Shaping a nanobody against an IS110 family transposase

A protein surface that mixes oily, polar and charged groups poses a chemical problem. Covering its oily parts is favorable, but each polar group stripped of water needs a new partner, and the binder must meet both demands with loops that fit. Here the target is an IS110 family transposase from the Chryseobacterium group, possibly just one domain of it, and the binder is a 120-residue nanobody.

Target sequence: MKNYKNYLGFDVSKNTLDYCLLIPERDTVKRGSVANEKKSLQTLFAAFSKEGLMIEDTLVVFEHTGIYSTILAVFLCGNGWNYAEVPAIEIKRSRGLSRGKSDTIDAQEIAKYAMRNEDKIQLSEVPEIIYQQLTS

Starting nanobody: QVQLQESGGGLVQPGGSLRLSCAASGSSTSIGILGWYRQDPGKGRELVALILRFGTTFYAGSVKGRFTISRDNAKNTVYLEMSSLKPEDTAVYYCNAVVFDINLDLLQFWGQGTQVTVSS

Co-folded model of the target and the binder:
């Protein structure tokens, strides 16, 4: 049972956000990289909306990476997107015995994780840093 | 940017019930956190309950089991169902909204308050 049409993974770094957008019904795989900044996110998501991505049909997934992922989390929460900050170990475990000399997870792997595991992904309600304040 | 209007306060006897409502309006992005606070005369404001955008709730210990917070995202409205009311619940109740705005700031908005008085 699918709730989403679009799956968007972000690989978060200090200075850049690499993304992969999967739209299975159109066989679409779009990749790119933007600066890890508010203006770049505004421009990127405006372009996605212009291309027809609807908030209700889109699942955004990324790892919580501390202060570097907080800009993205705040942006998504404030603009009403469905998103989940997922521990790296959950994404790595979903790969099974996947091969690679490193534990690096790219944006496409994160987007595939979102698409394959949407039924067990719990949406984030607020950025993780805020949630921790509420539970302390 | 966000205006909050509370309603539903009033005078009620001990053991009675009230339902508070707070409608949020104005040009804004998604409201991440809605909540209720209360303030007694001469005391500081205290948290009563919060509700996150998908329904996770937090309650002050003094109201757990007696109060229920809920939200209707289609109407941008938060509710507080208060039951088994006690004289110590007498206070001005304030609606609170937390919004993450386009500048990545955490902004809080408050209503003007509604009086709840629990007295014989």
């Amino acid at each position: 049972m699918k709730n989403y049409k679009n799956y968007l993974g972000f690989d978060v770094s200090k200075n850049t956000l690499d993304y992969c957008l999967l739209i299975p019904e159109r066989d679409t795989v779009k990749r790119g990289s933007v600066a890890n900044e508010k203006k770049s996110l505004q421009t990127l998501f405006a372009a996605f909306s212009k291309e027809g991505l609807m908030i209700e049909d889109t699942l955004v997934v990324f790892e919580h990476t501390g202060i570097y992922s907080t800009i993205l989390a705040v942006f998504l929460c404030g603009n009403g997107w469905n998103y989940a900050e997922v521990p790296a170990i959950e994404i790595k475990r979903s790969r099974g015995l996947s091969r690679g000399k490193s534990d690096t997870i790219d944006a496409q792997e994160i987007a595939k994780y979102a698409m394959r595991n949407e039924d067990k992904i719990q949406l984030s309600e607020v950025p993780e840093i805020i949630y921790q304040q509420l539970t302390s | 940017q966000v205006q909050l209007q509370e309603s539903g306060g009033g005078l009620v006897q001990p053991g009675g019930s009230l339902r508070l409502s707070c409608a949020a309006s104005g040009s804004s992005t998604s409201i991440g956190i809605l909540g209720w606070y209360r303030q007694d005369p001469g005391k500081g404001r205290e948290l009563v309950a919060l509700i996150l955008r998908f329904g996770t709730t937090f309650y002050a210990g003094s109201v757990k089991g007696r109060f229920t917070i809920s939200r209707d995202n289609a109407k941008n409205t938060v509710y507080l169902e208060m039951s088994s009311l006690k004289p110590e619940d007498t206070a001005v109740y304030y609606c609170n909204a937390v919004v993450f705005d386009i500048n990545l700031d955490l902004l809080q908005f408050w209503g003007q308050g509604t009086q709840v008085t629990v007295s014989s």

Every structure and outcome below reflects how a predictive model sees the interface, and none is a laboratory measurement. Residues are numbered sequentially along each chain, not by an antibody scheme. Each trial mutates the current lead, the best design so far, and is compared with it. The first lead is the starting nanobody, which the model cannot place on the target with confidence.

Q: What do R53->K in CDR2 and F100->D in CDR3 do together?

A: Predicted affinity decreases, and both mutations are dropped. The pair shortens a basic side chain and swaps an aromatic ring for an acid. The binder's placement is uncertain before and after, so contacts cannot explain the result.

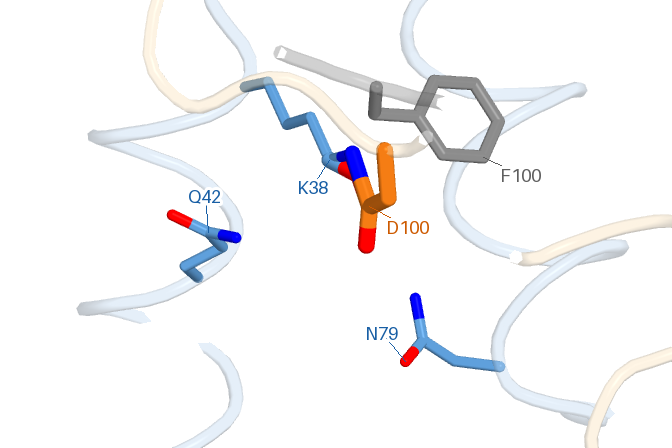
F100->D near target K38, Q42 and N79, with the old binder laid onto the new pose, the old side chain gray, the new one orange and target residues blue. In every panel, a dashed line is a polar contact in that particular model; the text goes by what most predictions agree on, which may be fewer bonds.

Q: What about G32->P in CDR1?

A: This mutation is expected to enhance affinity, and it enters the lead. With glycine there is no reliable pose, whereas with proline the binder settles and P32 rests against target C77. Proline restricts the backbone and adds a small nonpolar surface, and either may help seat the loop.

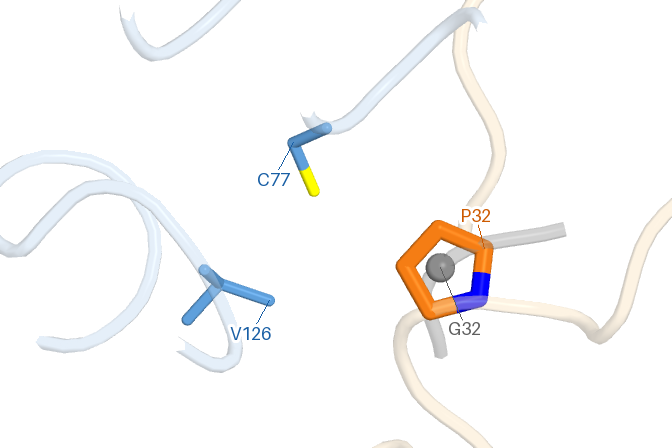
G32->P with target C77 and V126.

Q: How does L50->Y in CDR2 fare?

A: It is a far poorer predicted binder and is discarded. L50 only grazes target Y131, L134 and T135, but with tyrosine the model can no longer place the binder confidently. There may be too little room for a rigid ring and its hydroxyl.

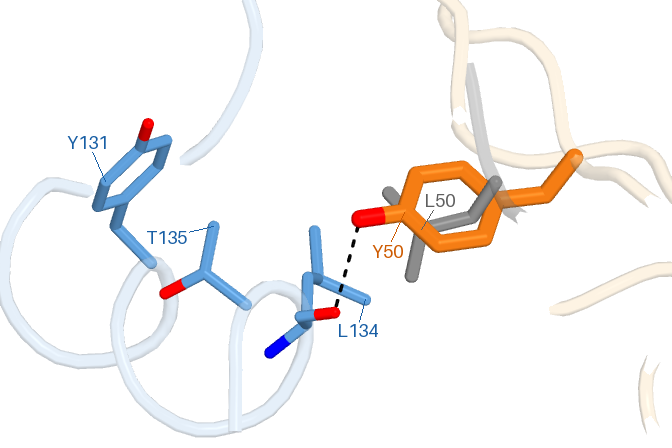
L50->Y with target Y131, L134 and T135.

Q: What follows from S30->F in CDR1 with N103->D in CDR3?

A: Predicted affinity increases, and both are carried forward. S30 has no stable contact, while F30 lies against target G80, whose lack of a side chain leaves backbone open to a ring. Binder residue 103 keeps its backbone hydrogen bond to target K38, and an acid may suit that positive neighbor.

Elsewhere, binder R53 gains hydrogen bonds to the backbone of target G80 and W81, binder L50 packs against target L134, and binder F100 leaves target C77. Neither mutation can be credited alone.

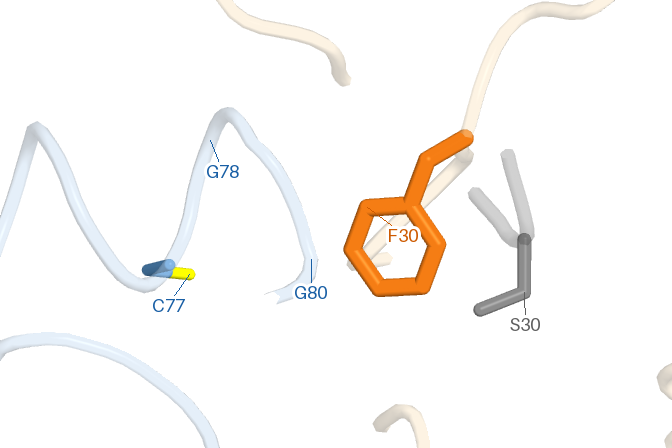
S30->F with target C77, G78 and G80, the old binder laid onto the new pose.

Q: What does L52->P do in CDR2?

A: It is expected to reduce affinity, so leucine stays. L52 spans target E125, V126 and Y131, but proline reaches only V126. Binder R53 loses its hydrogen bonds to target W81 and N82, and binder P32 slides from target C77 to G78. New packing by binder F30 and L50 apparently cannot make up for a shorter side chain and a disturbed loop.

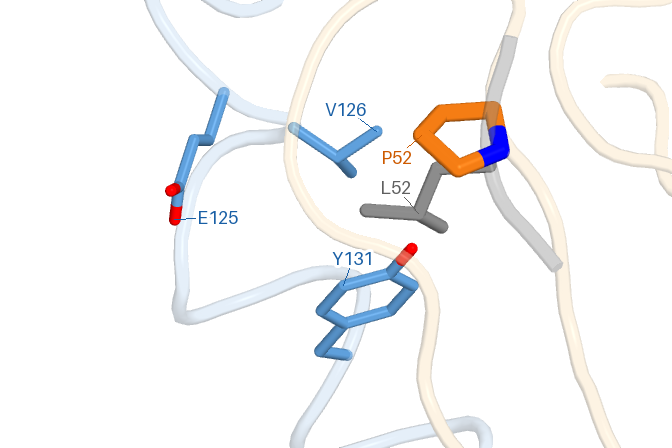
L52->P with target E125, V126 and Y131.

Q: What happens with F58->L in CDR2 and F100->W in CDR3?

A: Predicted affinity decreases sharply, and the lead is unchanged. Binder F58 lies against target Y131 and T135, whereas leucine just brushes Y131. W100 keeps the packing of F100 on target V74, G78 and I130, adding C77 and a hydrogen bond to the V74 backbone.

However, binder P32, I33 and L52 lose contact with target C77, V126 and Y131, respectively. The larger ring may crowd its neighbors, or the smaller residue at 58 may cover too little, and this trial cannot separate the two.

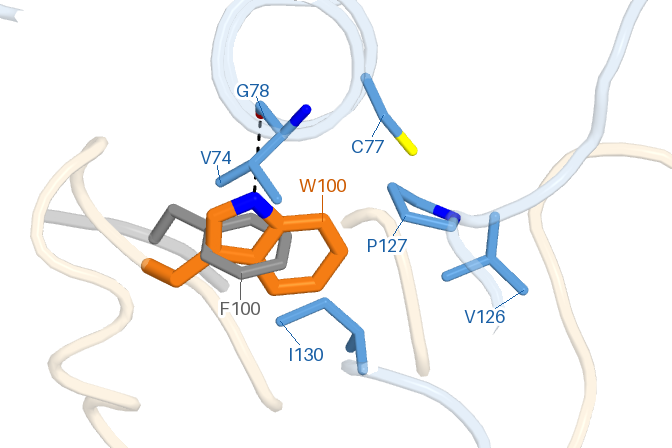
F100->W with target V74, C77, G78, V126, P127 and I130.

Q: And I102->A in CDR3?

A: The alanine variant is a better predicted binder and becomes the current lead. Both residues hydrogen-bond to target Q42 through their backbone, so the contacts do not explain the gain. Perhaps a small side chain lets the loop settle more easily.

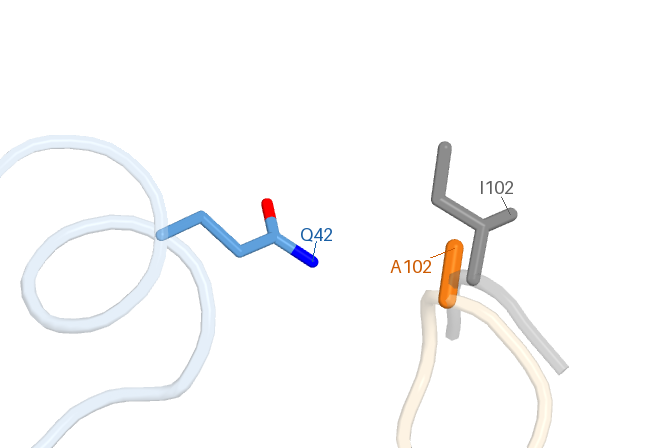
I102->A with target Q42.

Q: How do F100->L and A102->I work together in CDR3?

A: The pair is expected to reduce affinity and is set aside. L100 holds target I130 and picks up C77, but gives up V74 and G78. The restored I102 packs against target K38, I71 and F75 instead of bonding to Q42. Binder D103 loses its backbone bond to target K38, and binder L104 leaves target F75. Isoleucine may be displacing its neighbors, though the missing ring could matter too.

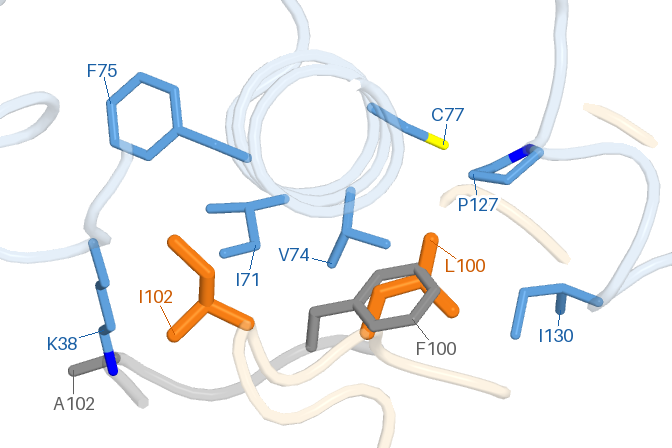
F100->L and A102->I with target K38, I71, V74, F75, C77, P127 and I130.

Q: What is the effect of F54->K in CDR2?

A: Predicted affinity decreases greatly, so F54 remains. The phenylalanine covers target L123 and E125 and makes a backbone hydrogen bond to E125. Lysine keeps the E125 contacts but loses L123, and binder R53 lets go of target G80 and W81. A positive charge might seem to suit glutamate, but no salt bridge appears, and the ring's broad surface probably matters more.

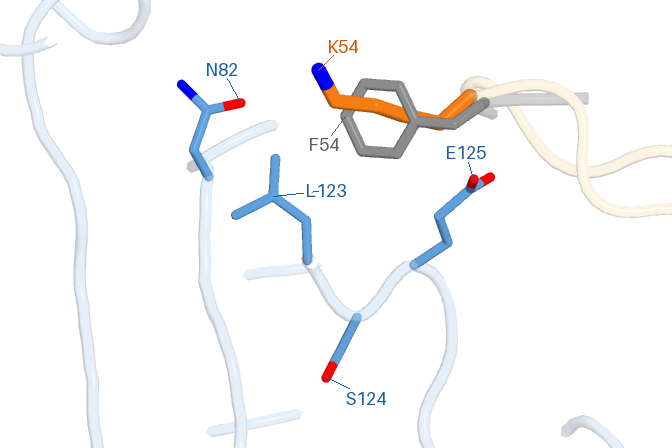
F54->K with target N82, L123, S124 and E125.

Q: What does L52->P do in the current lead, which now carries A102?

A: The result is a much poorer predicted binder, and it is not kept. Proline again retains target V126 while losing E125 and Y131, and this time the pose shifts. Binder Y37 gains a hydrogen bond to the backbone of target L134, but binder I33 leaves that residue, P32 leaves target C77, and R53 loses its bond to target G80. Leucine's reach seems to help hold the whole arrangement.

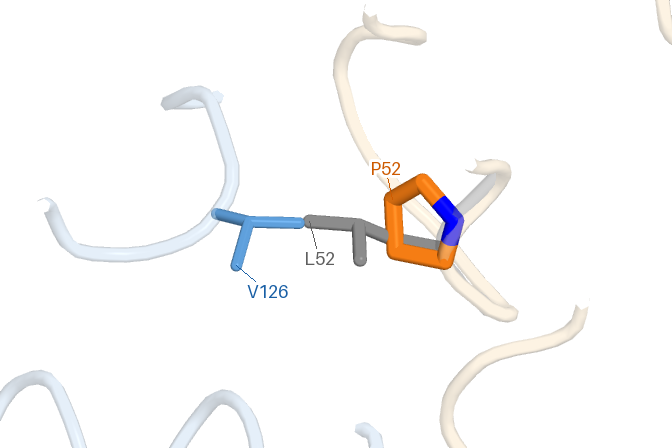
L52->P with target V126, the old binder laid onto the new pose.

Q: What comes of D105->K in CDR3?

A: This is expected to reduce affinity substantially, and aspartate stays. D105 is only at the fringe of target K38, and lysine finds no lasting contact. Binder D101 gains a salt bridge to K38, but binder A102 loses its bond to target Q42, and binder P32 and I33 leave target C77 and V126. Reversing the charge near K38 may rearrange the loop at its neighbors' expense.

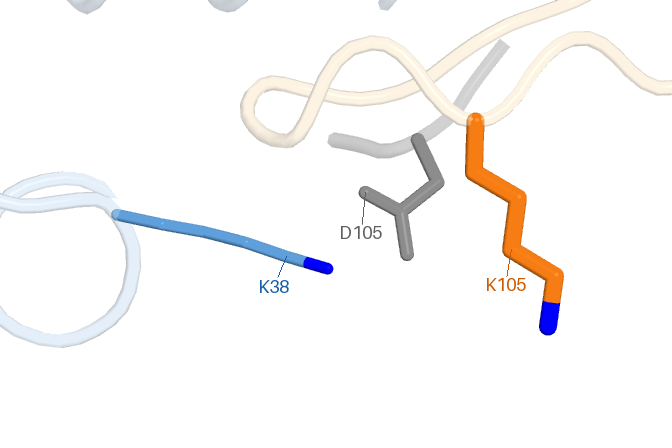
D105->K with target K38.

Q: How does F54->R fare in CDR2?

A: Predicted affinity decreases, and the lead stands. Arginine keeps the phenylalanine's contacts with target L123 and E125 and adds a hydrogen bond to target N82. Yet binder R53 loses its bonds to target W81 and N82, and binder G55 loses its backbone bond to E125. Arginine's flat end may mimic a ring better than lysine can, but both unsettle R53, possibly through their like charge.

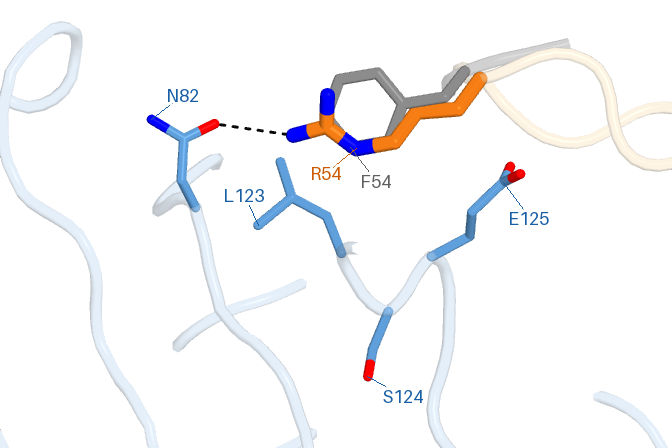
F54->R with target N82, L123, S124 and E125.

Q: What about D105->E in CDR3?

A: Predicted affinity is essentially unchanged, so the lead keeps D105. Glutamate makes no consistent contact, lacking even aspartate's faint touch on target K38. Alongside the lysine result, this suggests that charge matters more here than exact length.

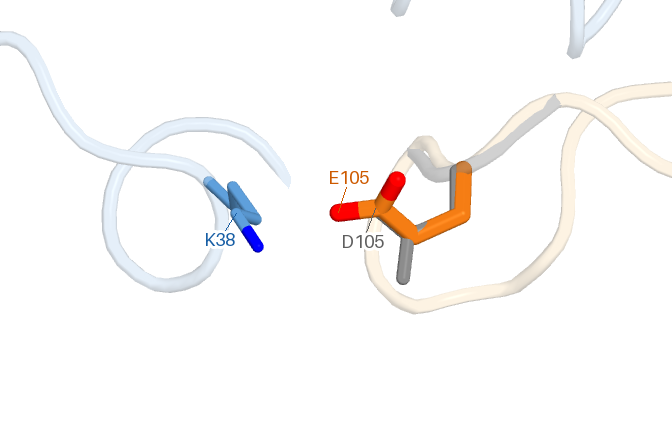
D105->E with target K38.

Q: What do F58->W in CDR2 and V99->A in CDR3 bring?

A: Together they are expected to enhance affinity, and both join the lead. Either ring at binder position 58 rests on target T135, and neither residue at 99 steadily touches the target. Tryptophan may cover more surface, or alanine may ease the loop's shape, but the contacts do not settle it.

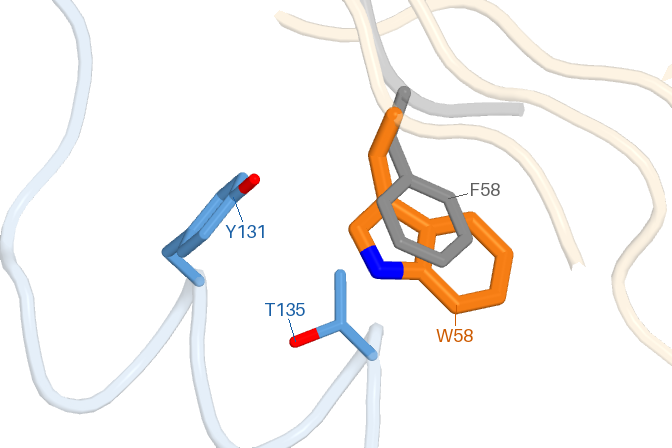
F58->W with target Y131 and T135.

Q: What happens with T29->F in CDR1 and W58->R in CDR2?

A: Predicted affinity stays about level, and neither is adopted. Binder position 29 has no regular target contact before or after, and R58 lies against target T135 as tryptophan does. Binder F30 gains packing on target G78. The mutations could each be neutral, or they could cancel.

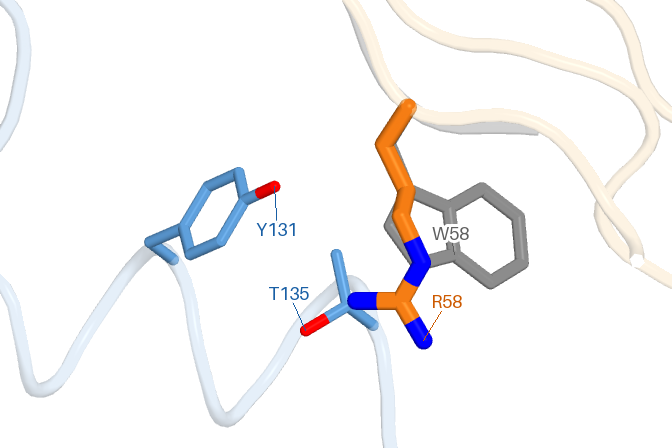
W58->R with target Y131 and T135.

Q: What does W58->R do by itself?

A: Alone it gives a poorer predicted binder, so W58 is retained. Arginine still meets target T135, but a flexible, charged chain probably covers it less well than a broad ring. This suggests that T29->F offsets the loss in the previous trial, perhaps through its neighbor F30.

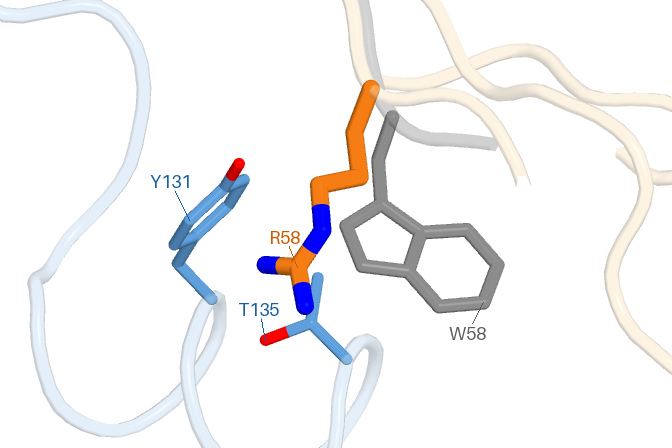
W58->R, the sole mutation, with target Y131 and T135.

The best design overall carries S30->F, G32->P, F58->W, V99->A, I102->A and N103->D. It is a far better predicted binder than the start, with a confidently modelled interface.

Final nanobody: QVQLQESGGGLVQPGGSLRLSCAASGSSTFIPILGWYRQDPGKGRELVALILRFGTTWYAGSVKGRFTISRDNAKNTVYLEMSSLKPEDTAVYYCNAVAFDADLDLLQFWGQGTQVTVSS

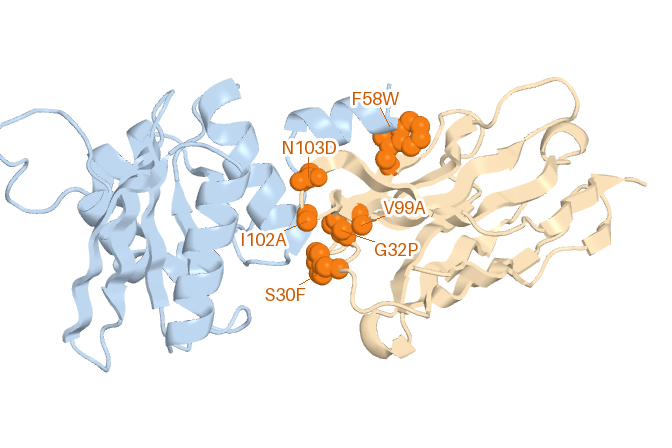
The final complex, with the target pale blue, the binder pale orange and side chains that differ from the start as orange spheres.

For this target, the predictions favor nonpolar packing bordered by hydrogen bonds. In CDR1, they favor proline at 32 against target C77, with F30 over target G80 and I33 on target V126 and L134. In CDR2, they favor leucine at 52 across target E125, V126 and Y131, and aromatic rings at 54, over target L123 and E125, and at 58, on target T135. Binder R53 bonds to target G80, W81 and N82, while binder G55 and T56 bond to target E125.

In CDR3, the favored design sets F100 against target V74, G78 and I130, with binder V98, L104 and L106 extending the nonpolar cover. The predictions prefer a small residue at 102 and an acid at 105, while the backbones of binder 102 and 103 hold target Q42 and K38. They disfavor tyrosine at 50, proline at 52, and positive side chains at 54, 58 or 105. Replacements for F100 also fare poorly, though each comes with another mutation. Above all, the predictions favor preserving neighboring contacts, since a new hydrogen bond or salt bridge repeatedly fails to offset their loss.